Designing an Antibody Against a Bacterial UPF0235 Protein

The target is the bacterial UPF0235 protein WQQ_16460, and the binder is an antibody Fv with a heavy and a light chain.

Target sequence: MSATRLRLRVSPKASSNRLVGWHGEALKLRVTAAPERGKANDAVIGLLAEALDVPRQSITLVHGETAQDKIVEIAALDDGEIKRRITAWL

Starting design: VH: EVKLEESGGGLVQPGGSMKLSCATSGFTDYINRIDWVRQSPEKGLEWVAEIYNKQNGYATYYAESVKGRFTISRDDSKRRVYLQMNTLRAEDTGIYYCTGFDRRILAFAYWGQGTLVTVSA VL: DVVMTQTPLSLPVSLGNQASISCRSSQSLSKKIFGNNLHWYLQKPGQSPKLLIYKASNRASGVPDRFSGSGSGTDFTLKISRVEAEDLGVYFCSQSAYIPPTFGSGTKLEIK

Here is the predicted structure of the unmutated complex.
């Protein structure tokens, strides 16, 4: 099994899309998109896909579609590799 | 003012060991990691290893060419970063730089003067 | 690893003339969100490399405005509008968009 869950704390309507940092095992990030109708979720997936250098389809939102606290699954990367790739942008 | 100063280089036989030291000062929280970068005539500039700050769990990563042979470490109380090099090979010969990575610009913003490591039979 | 190719490898130039150095990467260094993660360094004779340009076009502190960087994607250019004697050295491009960070082979600027 090569999918890994990652917990997120997402702030919408920010001035820029960016990775903020780790808080425990959760990744804090900000997106410019408004929270409605999945716009924030699309921005989150885009930001993560770019940071992790994976296709968007490798990232699936599995919890928190309407919440700031979200969980995604990321195919084909283990927890250590996700942490390394994300931390390189922090 | 950020400063880095390497020491510990010299001549060593293949298969030998050597430990490099980097004295650091003037660091701010936007310098999120220290990297060793080496320079040789044949390979140019080559990233070797990195160690992140305390906020990032002191995580360490290595180039494939040195993994298992080199160990990077740091002691914040002494303001030093170390590179333990074991099982040295001729291709490890070069000038070793201690660098400070600036997370705001994602670049090696600060470089020491370098220390020469020569691996020769 | 991302391969960084610089041209020319050696660039003789008369004082006061313009110099232009090219850097090409094997993968796009332009990120929609993270920007252009291409940097330029100058290593003067007997010295360590020093940051010159970061994120393709931003001059580092203390770098004169005769230095400018441009480009995106896989093609980047460093220009020196009026070369001075102090500009002698080896110029390296570098990328930080992909792990591991990698460097170009260098361009040696030679003053005629």
């Amino acid at each position: 099994m090569s999918a890994t869950r990652l917990r997120l704390r997402v702030s919408p309507k920010a001035s820029s899309n960016r990775l903020v940092g780790w808080h425990g095992e959760a990744l804090k990030l900000r997106v410019t998109a408004a929270p409605e109708r999945g716009k924030a979720n699309d921005a989150v997936i885009g930001l993560l896909a770019e940071a992790l250098d994976v296709p968007r389809q490798s990232i699936t939102l599995v919890h928190g579609e309407t919440a700031q606290d979200k969980i995604v699954e990321i195919a084909a990367l283990d927890d250590g590799e996700i942490k390394r790739r994300i931390t390189a942008w922090l | 003012e950020v400063k880095l100063e390497e020491s510990g280089g010299g001549l060593v036989q293949p298969g030998g060991s050597m430990k490099l030291s980097c004295a650091t000062s003037g660091f701010t929280d936007y310098i999120n990691r220290i990297d060793w970068v080496r320079q040789s005539p044949e390979k140019g500039l080559e990233w070797v290893a990195e160690i992140y700050n305390k906020q990032n769990g002191y995580a360490t990563y290595y180039a494939e060419s040195v993994k298992g042979r080199f160990t990077i470490s740091r002691d914040d109380s002494k303001r030093r970063v170390y590179l333990q090099m074991n099982t040295l090979r001729a291709e490890d010969t070069g000038i070793y730089y201690c660098t400070g990575f600036d997370r705001r610009i994602l670049a090696f913003a600060y470089w020491g003067q370098g220390t020469l490591v020569t691996v020769s039979a | 690893d991302v391969v960084m190719t610089q041209t020319p490898l050696s660039l003789p130039v008369s004082l006061g003339n313009q110099a232009s150095i090219s850097c090409r990467s094997s993968q796009s260094l332009s990120k929609k969100i993270f920007g252009n993660n291409l940097h330029w360094y100058l290593q003067k004779p007997g010295q360590s490399p020093k940051l010159l340009i970061y994120k393709a076009s931003n001059r580092a502190s203390g770098v004169p405005d005769r230095f400018s960087g441009s480009g995106s994607g896989t093609d980047f250019t460093l220009k020196i509008s009026r070369v001075e004697a102090e500009d002698l050295g080896v110029y390296f491009c570098s990328q930080s968009a992909y792990i591991p960070p990698t460097f170009g082979s260098g361009t040696k600027l030679e003053i005629k």

The site on the target is mostly helical. One stretch carries Leu47, Glu50 and Ala51, with Asp53 just beyond. Another runs from Arg84 to Trp89, followed by the terminal Leu90. Asn17 and Leu19 complete the surface. Residues are numbered sequentially along each chain.

All structures and binding changes here come from computation, not experiment. Each variant is built on the incumbent, the best design so far, and compared with it.

Against the starting design, light F34K is predicted to give a far poorer binder. Light Phe34, in CDR-L1, lies against target Leu19, Leu47, Glu50, Ala51 and Trp89, and its backbone hydrogen-bonds to that glutamate. With lysine, no reliable complex emerges. This largely hydrophobic patch probably cannot accommodate a charge in place of the ring.

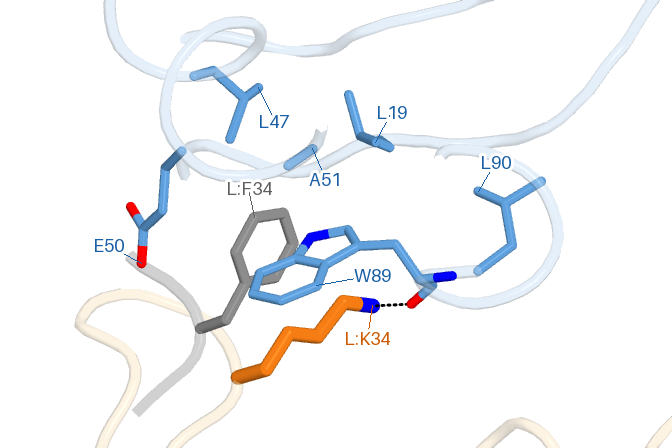
Light F34K beside target Leu19, Leu47, Glu50, Ala51, Trp89 and Leu90, with the old side chain gray, the new one orange and the target blue. Here and below, any dashes link polar atoms that lie close in one sampled model; only those that persist from model to model count as bonds in the text.

Light I99W leaves a weaker predicted binder. Light Ile99, in CDR-L3, rests on target Arg84 and Arg85. Tryptophan keeps only the first contact, and light Asn37 loses its hold on target Trp89. The large ring may fit badly enough to shift its neighbors.

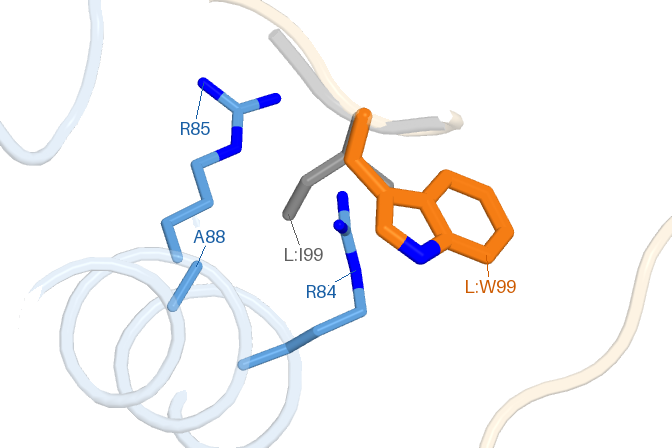
Light I99W near target Arg84, Arg85 and Ala88.

Should heavy R103L and L106F be adopted together, the target is expected to be held far more weakly. In CDR-H3, Arg103 lies against target Leu90 and Leu106 against target Trp89. The double mutant cannot be placed with confidence, and this variant alone cannot say which mutation is responsible.

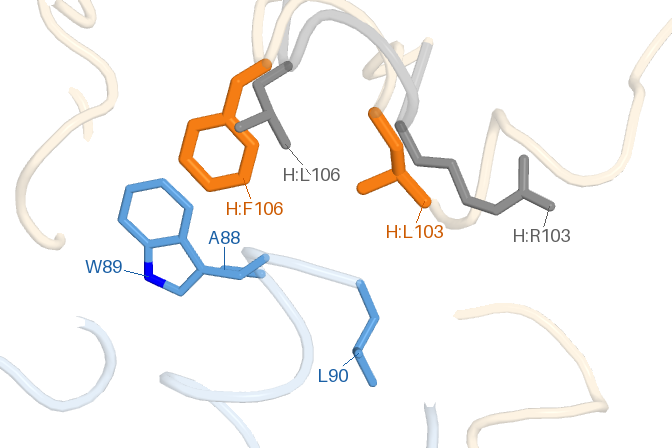
Heavy R103L and L106F near target Ala88, Trp89 and Leu90.

For heavy L106F alone, the predicted effect on binding is favorable. Phenylalanine keeps the contact with target Trp89, plausibly offering its ring a broader surface than leucine does. This variant becomes the incumbent, and it points to R103L as the source of the preceding loss.

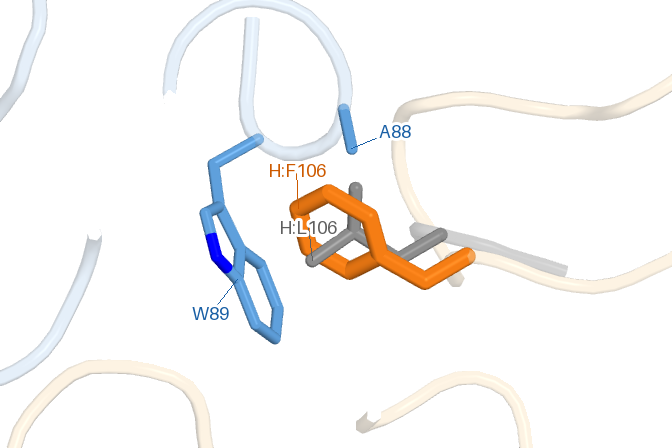
Heavy L106F near target Ala88 and Trp89.

Against this incumbent, light K31N is predicted to make a much poorer binder. Light Lys31, in CDR-L1, lies along target Glu50, and asparagine yields no trustworthy pose. With target Asp53 also nearby, this acidic edge probably prefers a long, positive side chain.

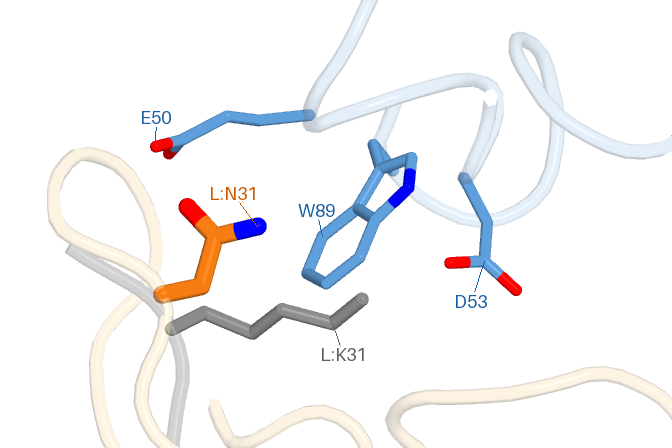
Light K31N near target Glu50, Asp53 and Trp89.

Light I99L leaves an about equally good binder in the model. Leucine retains isoleucine's contacts with target Arg84 and Arg85 and adds target Ala88. A similar aliphatic side chain seems to fit where tryptophan does not, but the incumbent stays.

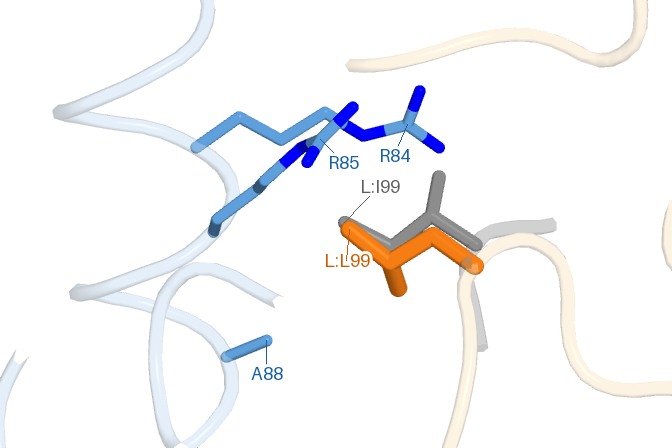
Light I99L near target Arg84, Arg85 and Ala88.

With heavy N32D and light K32P, the target is predicted to be held more weakly. Heavy Asn32, in CDR-H1, hydrogen-bonds to the backbone of target Leu90, while aspartate makes no lasting contact. Light Lys32 bonds to target Glu50 through its backbone, whereas proline, lacking an amide hydrogen, only grazes it.

Elsewhere, heavy Tyr52 gains a hydrogen bond to the target Thr87 backbone and light Ile99 reaches target Ala88, but heavy Asn56 and light Tyr98 lose their contacts. Either mutation could account for the decline.

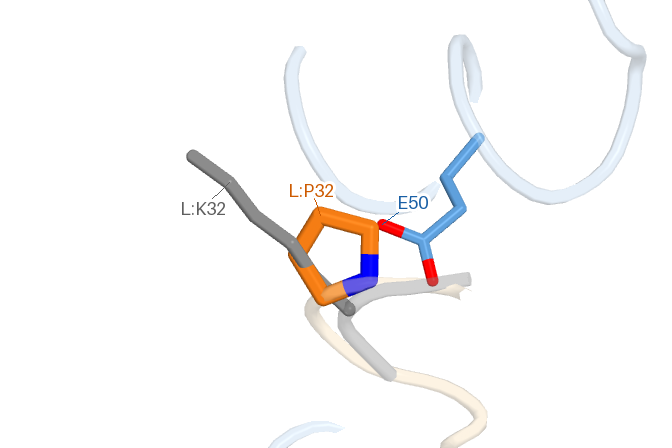
Light K32P beside target Glu50.

The computed verdict on light Y98N is unfavorable. Light Tyr98, in CDR-L3, leans on target Asp53, which the shorter asparagine hardly reaches. Light Lys31 gains a salt bridge to that aspartate and a hydrogen bond to the target Glu50 backbone, apparently without making up for the lost ring.

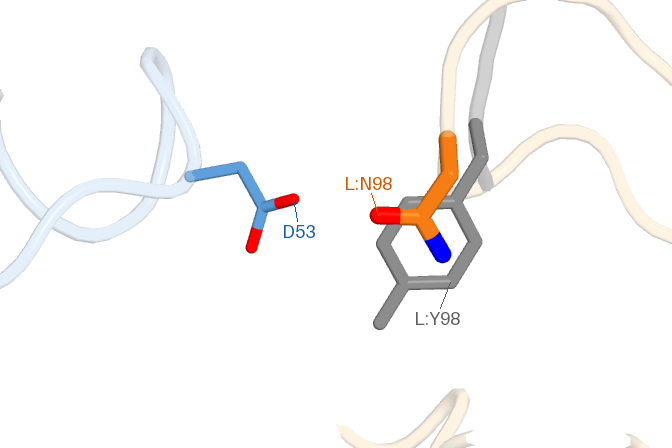
Light Y98N beside target Asp53.

Compared with the incumbent, light I33H is predicted to give a better binder. In CDR-L1, Ile33 touches target Leu47 and Glu50 and bonds to the latter through its backbone. Histidine keeps that bond and the Leu47 contact, settles against target Asn17, and adds hydrogen bonds to both Asn17 and Glu50. A polar ring seems to suit this partly polar spot.

Light Phe34 loses its backbone bond to target Glu50, while light Lys31 gains a bond to that residue's backbone. The mutation is carried forward.

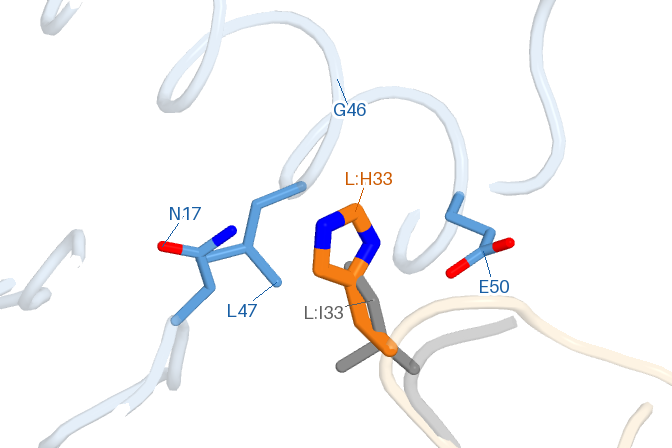
Light I33H among target Asn17, Gly46, Leu47 and Glu50.

Heavy N32S with light Y98H leaves a stronger predicted binder. Heavy Ser32 gives up asparagine's hydrogen bond and only brushes target Leu90. Light His98 hydrogen-bonds to target Asp53, where tyrosine simply rests, so it may combine the reach of a ring with a useful polar group.

Salt bridges also form from heavy Glu50 to target Arg84 and from light Lys31 to target Asp53, and that lysine now meets target Trp89. Both mutations enter the incumbent, and neither can be credited alone.

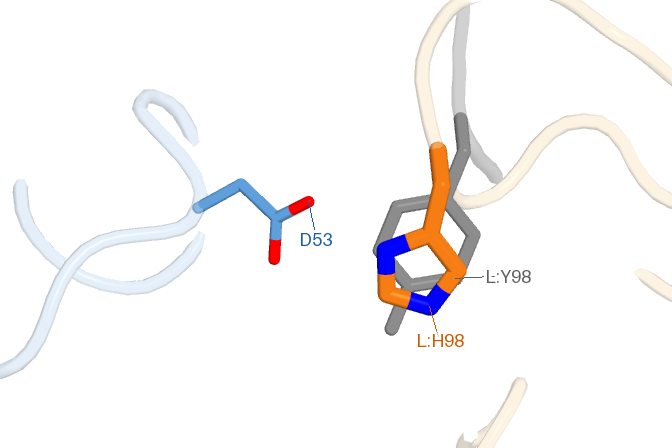
Light Y98H beside target Asp53.

Should heavy E50I be adopted, a weaker hold on the target is expected. Heavy Glu50, in CDR-H2, pairs with target Arg84, while isoleucine finds no stable partner. Losing a complementary charge is a plausible cause, though a disturbance within the antibody is also possible.

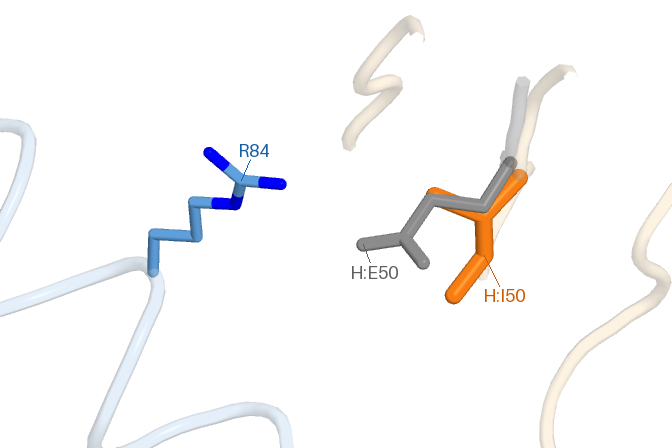
Heavy E50I near target Arg84.

For heavy Y52N with light S96I, the prediction is roughly neutral. In CDR-H2, asparagine surrenders most of tyrosine's contact with target Thr87. In CDR-L3, isoleucine sits against target Trp89, which serine scarcely touches. Heavy Asn56 gains a hydrogen bond to the target Leu90 backbone, and the heavy Glu50 salt bridge disappears. Gains and losses may cancel, and neither mutation is kept.

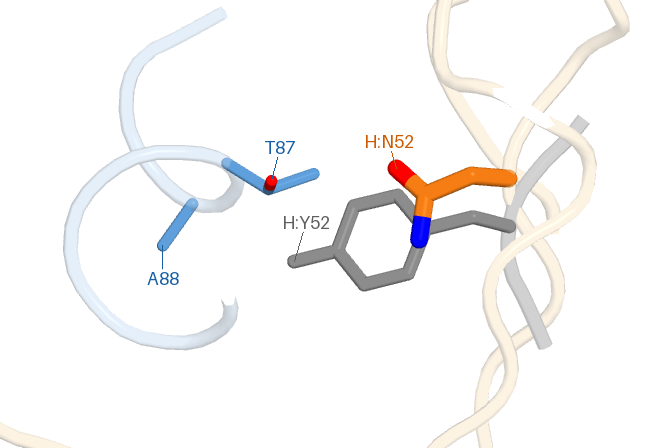
Heavy Y52N near target Thr87 and Ala88.

Against the incumbent, light K31R with light N37V is predicted to leave binding essentially unchanged. Arginine preserves lysine's salt bridge to target Asp53 and its contact with target Glu50, but loses the bond to that residue's backbone and the contact with target Trp89. Valine, in CDR-L1, touches Trp89 as asparagine does. The result fits a need for positive charge at light position 31, and the incumbent stands.

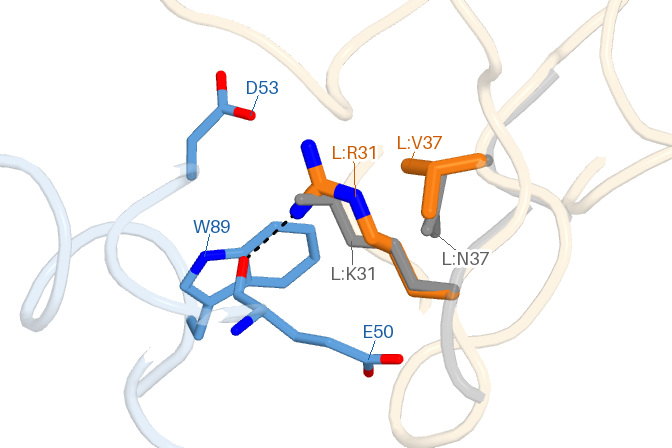
Light K31R and N37V near target Glu50, Asp53 and Trp89.

Heavy Y30D leaves a binder of about the same predicted strength. Neither tyrosine nor aspartate at this CDR-H1 position holds a steady contact with the target, which likely explains the indifference. The mutation is not kept.

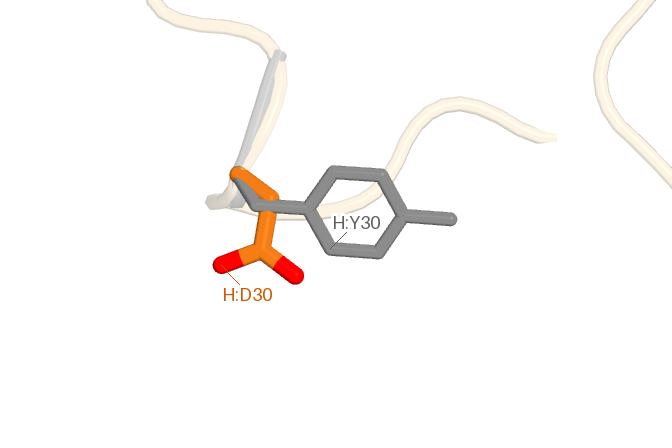
Heavy Y30D, with no target residue close enough to be drawn.

With heavy F106Y and light N37L, the target is expected to be held more tightly. Both positions touch target Trp89 before and after. Heavy Tyr52 also reaches target Ala88, while light Phe34 loses target Leu19 and the heavy Glu50 salt bridge is lost. A snugger fit around the tryptophan is conceivable, but the contacts do not explain the gain or divide the credit. Both mutations are kept.

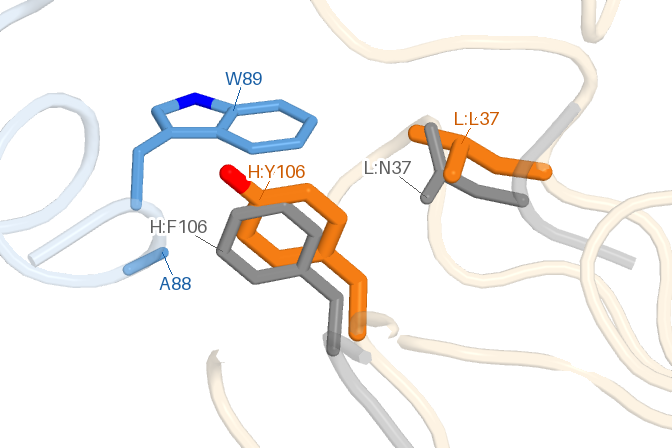
Heavy F106Y and light N37L near target Ala88 and Trp89.

This variant is the best overall, with a confidently modelled interface and far better predicted binding than the start. It carries heavy N32S and L106Y, and light I33H, N37L and Y98H.

Final design: VH: EVKLEESGGGLVQPGGSMKLSCATSGFTDYISRIDWVRQSPEKGLEWVAEIYNKQNGYATYYAESVKGRFTISRDDSKRRVYLQMNTLRAEDTGIYYCTGFDRRIYAFAYWGQGTLVTVSA VL: DVVMTQTPLSLPVSLGNQASISCRSSQSLSKKHFGNLLHWYLQKPGQSPKLLIYKASNRASGVPDRFSGSGSGTDFTLKISRVEAEDLGVYFCSQSAHIPPTFGSGTKLEIK

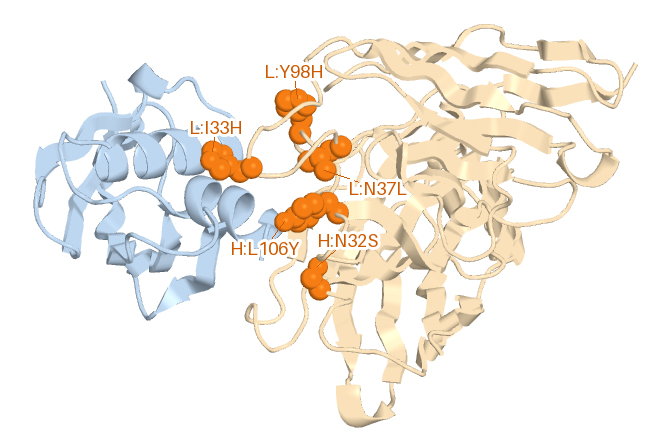
The final complex, with the target pale blue, the binder pale orange and side chains that differ from the start as orange spheres.

The predictions favor surrounding target Trp89 with aromatic residues at light 34 and heavy 106, joined in the best design by light Leu37. Along the polar edge formed by target Asn17, Glu50 and Asp53, they favor a long positive side chain at light 31, a backbone able to donate a hydrogen bond at light 32, and histidine at light 33. Light 98 appears to need a ring, with histidine supplying a hydrogen bond. A medium aliphatic residue suits light 99 beside target Arg84 and Arg85. Heavy Arg103 is worth retaining, as is heavy Glu50, even though its salt bridge comes and goes.

The predictions argue against lysine at light 34, asparagine at light 31 or 98, tryptophan at light 99, leucine at heavy 103, isoleucine at heavy 50, and heavy Asp32 combined with light Pro32.